# Mutating a helical minibinder against an Rrf2 family regulator

The target is an Rrf2 family transcriptional regulator from unclassified Elusimicrobiota, possibly a single domain of the protein. Its binding site spans helices and neighbouring strands, mixing nonpolar side chains with several arginines. The binder has 71 residues in three helices. All structures and binding changes here are computational predictions, not observations.

Target sequence: MFSLTTKSKYGVDAVLDLARHYGKGLVQIKGIADRHGIPAQYLVQIMNRLTRAGLVRAFRGKQGGFSLAHDPRETSFLAVLEALEGPMELAMGRSEEDAVKDMFDRVEAAARKVLDIPLSEVLARQDQRAGALAFQI

Starting binder: QISFEEIIRRFEEEAAEEGFDEELVEEMKEMMREEEEEEGGEVDEEEFENLLAAYLASLEFLEEERKKKKQ

This is the structural model for those sequences.
Amino acid sequence: MFSLTTKSKYGVDAVLDLARHYGKGLVQIKGIADRHGIPAQYLVQIMNRLTRAGLVRAFRGKQGGFSLAHDPRETSFLAVLEALEGPMELAMGRSEEDAVKDMFDRVEAAARKVLDIPLSEVLARQDQRAGALAFQI
Amino acid sequence: QISFEEIIRRFEEEAAEEGFDEELVEEMKEMMREEEEEEGGEVDEEEFENLLAAYLASLEFLEEERKKKKQ
């Protein structure tokens, strides 16, 4: 319940790769696999799922490839996670005492607040962290 | 309003025209059918074209990966 699947971990890497390349040309699926060490069987499923969710665009031909469907400033990280894992419904299917359901509802609300940020913000935080670690070496 | 079965048929037709390996085409179709069971549904024209392009690009990727493993 509280862990991401291996597919979702790879899916986040793939989406962030697409976000970094947004507006700089199309991205080849093989390039994503090579840069992030993503096994082909996972990456195909990930890209199909992201395309079905309307989060990526695909273009045919030798000059084809993939891009994010929308600007990373307009693409929610939470939407990506829910496309990969399905909707976050921690209390789903339970008719519980108020306290238990309330606890899960609060956890879900907090998680949504943290995760519902633009991909551009995720990338910015990655860059800030990479810069901080470089100064600490 | 285009059915998912129509997407599969167009994928198969275009894959055959391009000469892709039949075993990989069937593997992709199986993944596509599993997705239909989970998501259901019909798609509009724009979604149809996008999905078809993505499936064909995925097929090309798998074929290249298979070639490398087989030498």
């Amino acid at each position: 319940m509280f862990s991401l699947t291996t597919k979702s971990k790879y899916g986040v890497d793939a989406v962030l790769d697409l976000a970094r390349h947004y507006g700089k040309g199309l991205v080849q699926i093989k390039g994503i696999a090579d840069r992030h060490g993503i096994p082909a069987q996972y990456l195909v499923q990930i890209m199909n799922r992201l395309t079905r969710a309307g989060l990526v665009r695909a273009f045919r031909g030798k000059q084809g490839g993939f891009s994010l469907a929308h600007d990373p400033r307009e693409t929610s990280f939470l939407a990506v996670l829910e496309a990969l894992e399905g909707p976050m419904e921690l209390a789903m299917g339970r008719s519980e005492e108020d306290a238990v359901k309330d606890m899960f509802d609060r956890v879900e609300a907090a998680a949504r607040k943290v995760l519902d940020i633009p991909l551009s913000e995720v990338l910015a935080r990655q860059d800030q962290r990479a810069g901080a670690l470089a100064f600490q070496i | 309003q285009i059915s998912f079965e129509e997407i599969i048929r167009r994928f198969e037709e275009e894959a055959a025209e391009e000469g892709f390996d039949e075993e990989l085409v069937e593997e992709m179709k199986e993944m596509m059918r599993e997705e239909e069971e989970e998501e259901g549904g019909e798609v509009d024209e724009e979604e149809f074209e996008n999905l078809l392009a993505a499936y064909l690009a995925s097929l090309e990727f798998l074929e290249e990966e298979r070639k490398k493993k087989k030498q």

Each step mutates the parent sequence, meaning the best binder so far. Mutations are always in the binder, and target residues are marked as such.

## Step 1: E46Q + L62F

In helix 3, E46 forms a salt bridge with target R57, and L62 rests against target V44. The model estimates that E46Q + L62F weakens binding, so the parent stays. Q46 only grazes that arginine, while F62 keeps the same partner as the leucine. Lost charge pairing or added bulk could be responsible.

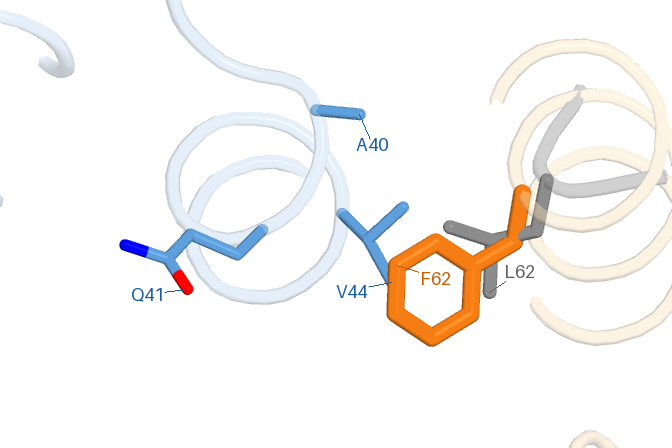
L62F near target A40, Q41 and V44, with the old side chain gray, the new one orange and target residues blue. The close-ups each come from a single predicted structure, whose polar contacts are dashed; the text goes by what most predictions agree on, which may be fewer bonds.

## Step 2: F61D + K68W

F61, in helix 3, sits among target I29, K30, A33, A40 and V44, while K68 lies near the like-charged target K30. Swap in F61D + K68W and predicted binding falls sharply. D61 reaches only target Q28 and I29, hydrogen bonding to the latter's backbone, and W68 finds no stable partner. A small carboxylate is probably a poor occupant of this largely nonpolar patch.

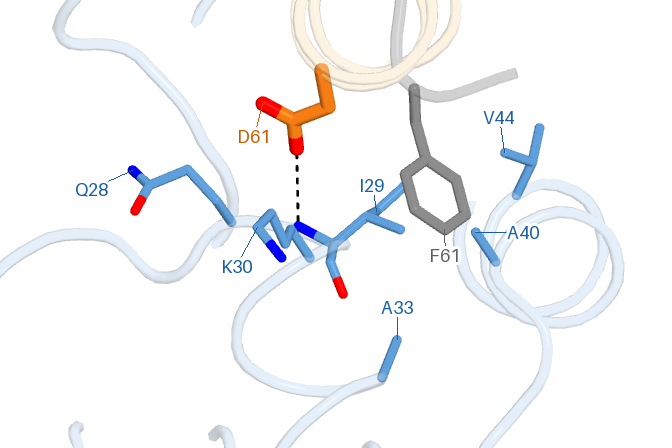
F61D with target Q28, I29, K30, A33, A40 and V44.

## Step 3: E14W + F61I

E14, in helix 1, pairs with target R60, and F61 covers the patch around target I29. The predicted interface for E14W + F61I is far worse than the parent's. W14 lies against the arginine without a salt bridge, and I61 retains only target I29 and A40. Hydrophobicity alone may not replace the ring's reach.

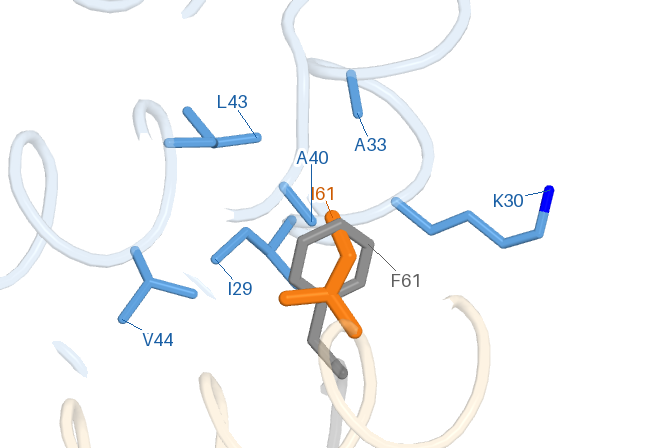
F61I with target I29, K30, A33, A40 and V44.

## Step 4: F4Q + E39Y

F4 in helix 1 and E39 in helix 2 both lean on target R52. Relative to the parent, F4Q + E39Y is predicted to bind better, and it becomes the new parent. Q4 hydrogen bonds to target R52, while Y39 touches target R49 and R52 and hydrogen bonds to R49. Binder E35 and Y55 also gain polar contacts with target R52, although G40 loses its backbone bond there. This richer network plausibly helps, but neither mutation can be credited alone.

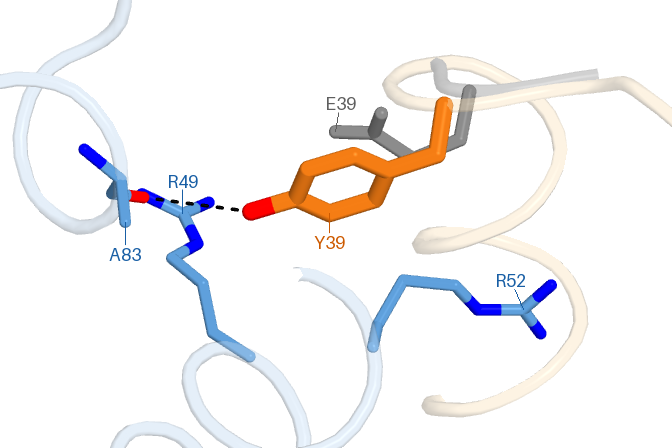
E39Y with target R49 and R52.

## Step 5: N50A + S58M

In helix 3, N50 hydrogen bonds to the backbone of target V56 and A58, and S58 touches target V44 and bonds to target N48. The model predicts diminished binding for N50A + S58M. A50 barely reaches the strand, while M58 spreads over target V44, M47 and N48. The extra packing apparently fails to repay the lost hydrogen bonds.

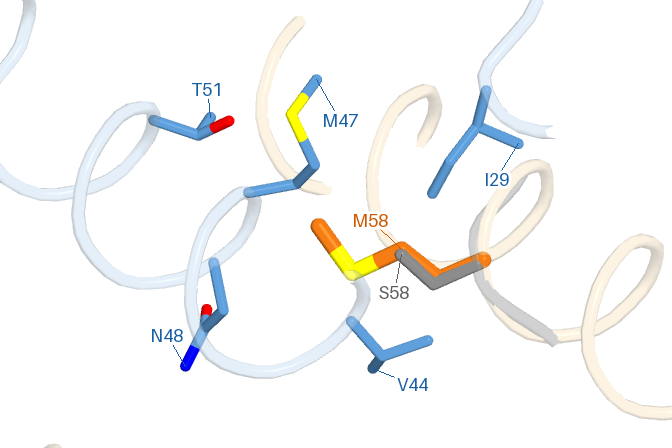
S58M with target V44, M47 and N48.

## Step 6: E46S + K68R

E46 pairs with target R57, and K68 faces target K30. With E46S + K68R, the binder is expected to bind about like the parent, which stays. S46 has no lasting contact, and R68 preserves the like-charge pairing. The salt bridge thus looks dispensable, making L62F the likelier liability in step 1.

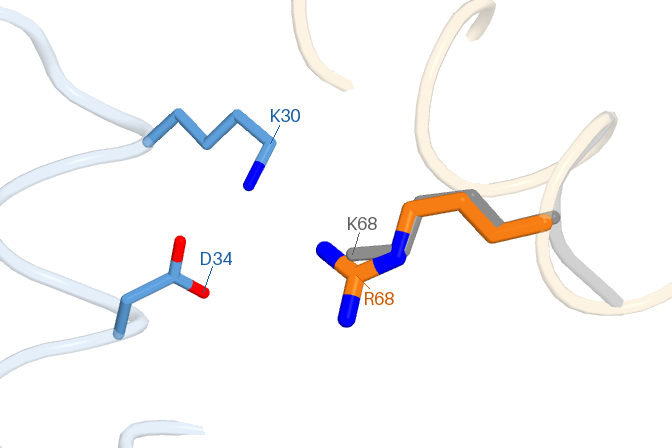
K68R with target K30 and D34.

## Step 7: E38Q + A54W

E38, in helix 2, forms a salt bridge with target R49, and A54, in helix 3, nestles against target T51 and F66. The modelled interface for E38Q + A54W is worse than the parent's. Q38 scarcely meets the arginine. W54 reaches target I29, V44, M47, N48, T51 and F66, but binder M31, Y39 and L51 each lose a contact. The indole may crowd a snug junction, and the lost charge may also matter.

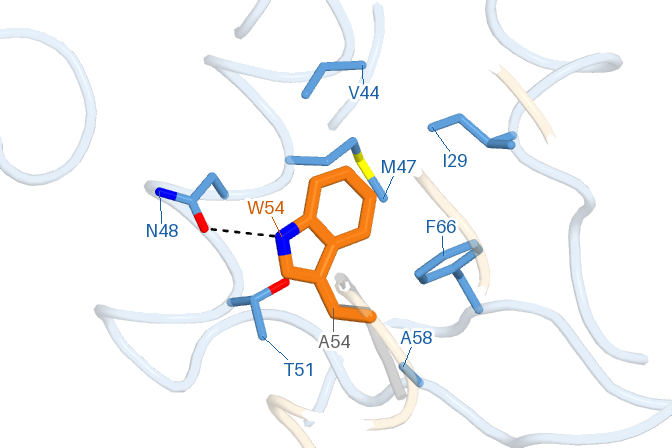
A54W with target I29, V44, M47, N48, T51 and F66.

## Step 8: E14V + E38D

E14 and E38 form salt bridges with target R60 and R49, respectively. Compared with the parent, E14V + E38D is predicted to bind about the same and is not kept. D38 preserves its bridge. V14 hardly touches target R60, but binder E18 takes over the pairing, which may cushion the loss.

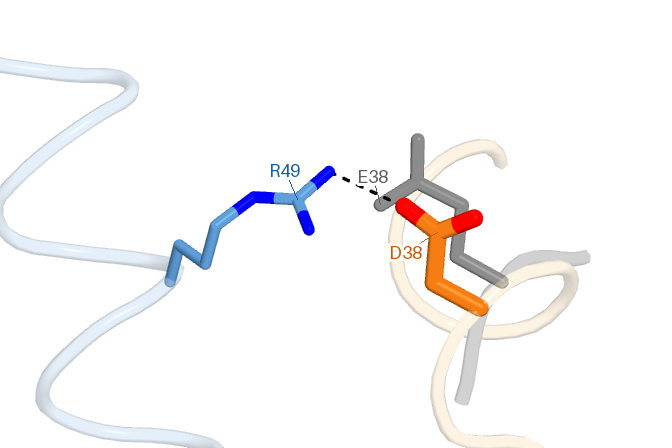
E38D with target R49.

## Step 9: L51H + A57I

In helix 3, L51 contacts target T51 and R52, and A57 contacts target F66. The model estimates little change in binding for L51H + A57I, so the parent stands. H51 keeps both partners, and I57 adds target G65. Both positions seem to accept these moderate changes.

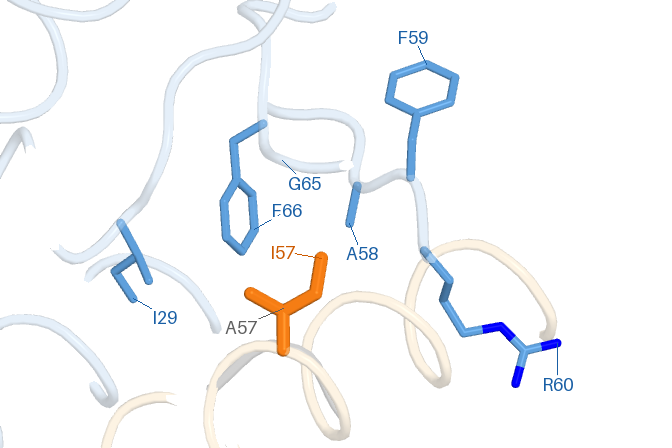
A57I with target G65 and F66.

## Step 10: E14Y + L51Y

E14 pairs with target R60, and L51 lies over target T51 and R52. Introduce E14Y + L51Y and the result is a weaker predicted binder. Each tyrosine retains the old partners, but the salt bridge goes and binder Y39 loses its packing with target R49. Since E14V was tolerated, tyrosine's bulk at either position is a possible cause.

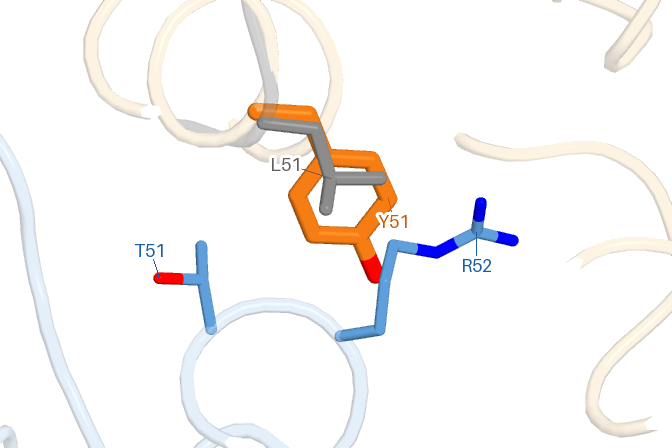
L51Y with target T51 and R52.

## Step 11: L51Y + F61V

L51 again starts against target T51 and R52, and F61 in its nonpolar patch. The computed interface for L51Y + F61V is far poorer than the parent's. Y51 adds a hydrogen bond to the backbone of target R52, while V61 reaches only target I29 and V44. L51Y accompanied a smaller loss in step 10, which points toward the missing phenyl ring.

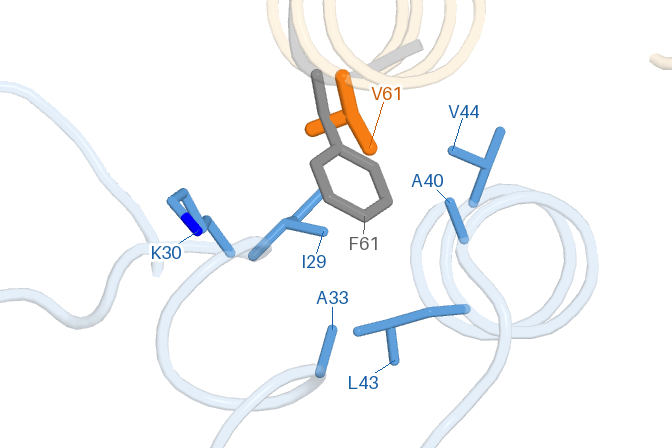
F61V with target I29, K30, A33, A40 and V44.

## Step 12: L51Q + A54S

L51 and A54 share target T51, and also touch target R52 and F66, respectively. Relative to the parent, L51Q + A54S is expected to bind worse. Q51 hydrogen bonds to target R52, and S54 to target N48 and T51, but S54 loses target F66, and binder E35 and Y55 lose their bonds to target R52. New polar contacts may not cover the cost of burying polar groups here.

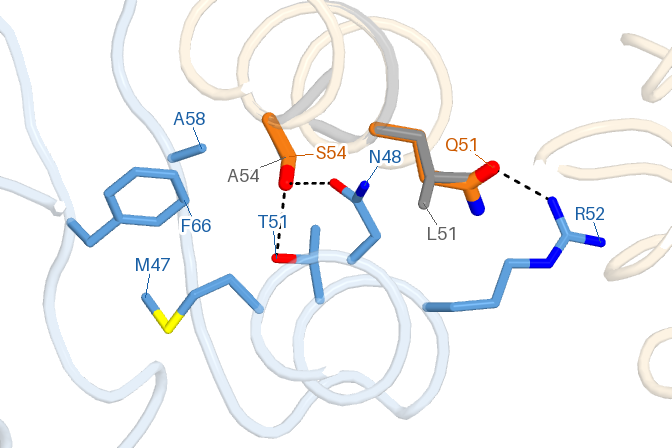
A54S and L51Q with target N48, T51, R52 and F66.

## Step 13: E35L + E42D

E35, in helix 2, hydrogen bonds to target N48 and pairs with target R52, while the loop residue E42 has no consistent contact. The model predicts stronger binding for E35L + E42D, which is carried forward. L35 lies across target N48, R49 and R52, and binder Y39 gains target A53, although Q4 and Y55 lose hydrogen bonds. D42 remains unengaged, so leucine packing along the arginines' aliphatic stems is the likelier explanation.

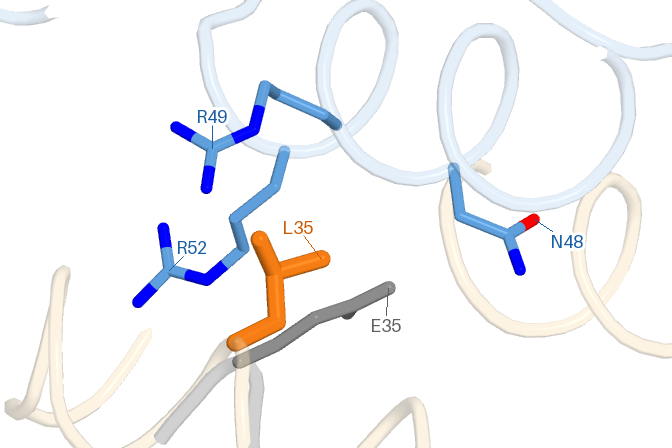
E35L with target N48, R49 and R52.

## Step 14: L51M + A54W

L51 touches target T51 and R52, and A54 sits against target T51 and F66. Swap in L51M + A54W and predicted binding drops steeply. M51 keeps only target R52. W54 again makes broad contact, while binder A57 loses target F66 and S58 loses its bond to target N48. As in step 7, tryptophan seems to gain contacts at its neighbours' expense.

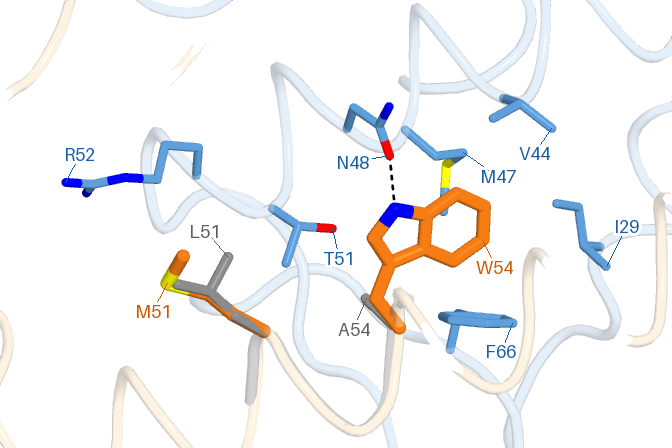
A54W and L51M with target V44, M47, N48, T51, R52 and F66.

## Step 15: A53L + F61R

A53, in helix 3, meets target A58, F59 and R60, and F61 still fills its patch. The predicted interface for A53L + F61R is much worse than the parent's. L53 keeps the same partners. R61 loses target A33 and A40 and brings a positive charge close to target K30, so poorer packing and repulsion probably combine.

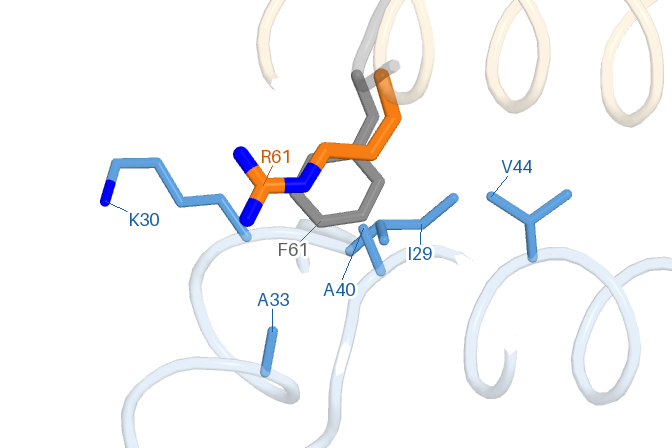
F61R with target I29, K30, A33, A40 and V44.

## Step 16: M28V + S58I

M28, in helix 2, only brushes target V44 and N48, while S58 touches the former and hydrogen bonds to the latter. Against the parent, M28V + S58I is predicted to bind better, and it becomes the parent. V28 makes no steady contact, and I58 sits against target V44. Binder M31 and M32 gain backbone hydrogen bonds to target N48 and R52, respectively, while N50 loses its bond to target V56. Compact isoleucine may suit this spot better than methionine, or the smaller V28 may let helix 2 settle.

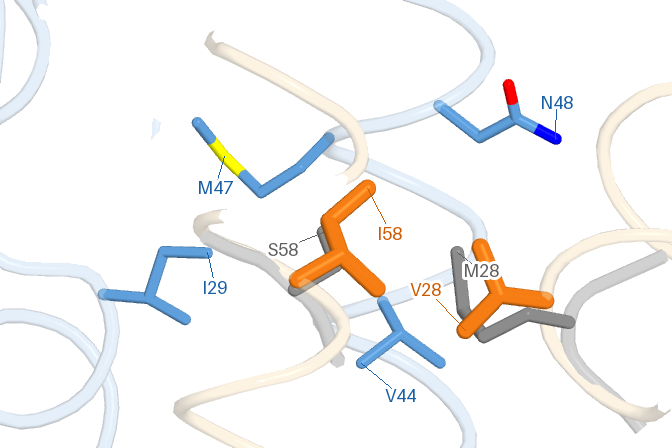
S58I and M28V with target I29, V44, M47 and N48.

## Step 17: E49R + L56Y

Binder E49 and L56, in helix 3, both just skim target R60. The model estimates that E49R + L56Y leaves binding about unchanged, and the parent is retained. Y56 now rests on that arginine, while the binder's new R49 has no stable partner. Both positions appear peripheral.

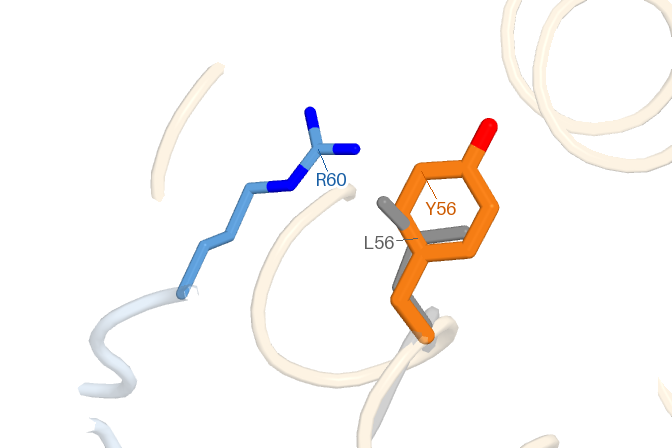
L56Y with target R60.

## Step 18: F61R + E65D

F61 occupies the patch around target I29, and E65, further along helix 3, touches target A40. With F61R + E65D, the binder is expected to be far weaker. R61 contacts only target I29 and K30, again facing a like charge, and D65 barely reaches target A40. The resemblance to step 15 suggests that F61R drives the loss.

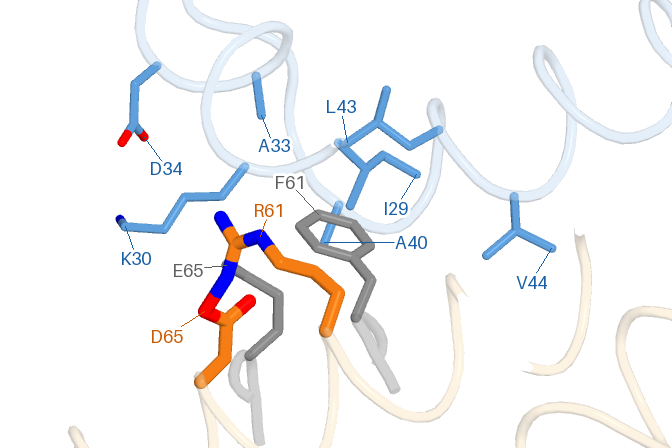
F61R and E65D with target I29, K30, A33, A40 and V44.

## The resulting design

The best design comes from step 16 and carries F4Q + M28V + E35L + E39Y + E42D + S58I. It is predicted to bind far better than the start, with a confidently modelled interface.

Final binder: QISQEEIIRRFEEEAAEEGFDEELVEEVKEMMRELEEEYGGDVDEEEFENLLAAYLAILEFLEEERKKKKQ

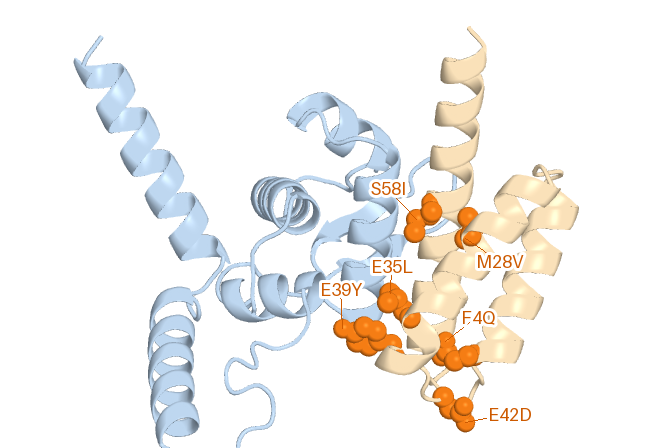
The final complex, with the target pale blue, the binder pale orange and side chains that differ from the start as orange spheres.

## What this target wants

The predictions favor helix 3 as the main contact, with phenylalanine at binder position 61 covering target I29, K30, A33, A40 and V44. Every design replacing it, whether with a charged or a smaller aliphatic residue, fares far worse. They also favor alanine at 54 against target T51 and F66, isoleucine at 58 and leucine at 62 against target V44, and asparagine at 50 to bond with the strand backbone. Position 51 does best with leucine or histidine.

Around target N48, R49 and R52, the predictions favor leucine at binder position 35, tyrosine at 39 and glutamine at 4, combining nonpolar cover with hydrogen bonds. An acid at 38 is worth keeping, whereas the salt bridges from 14 and 46 look replaceable.

The predictions argue against tryptophan or serine at binder position 54, tyrosine at 51 and positive charge at 61. Every mutation came with a partner, so these preferences are inferences, and additional contacts alone do not reliably improve predicted binding.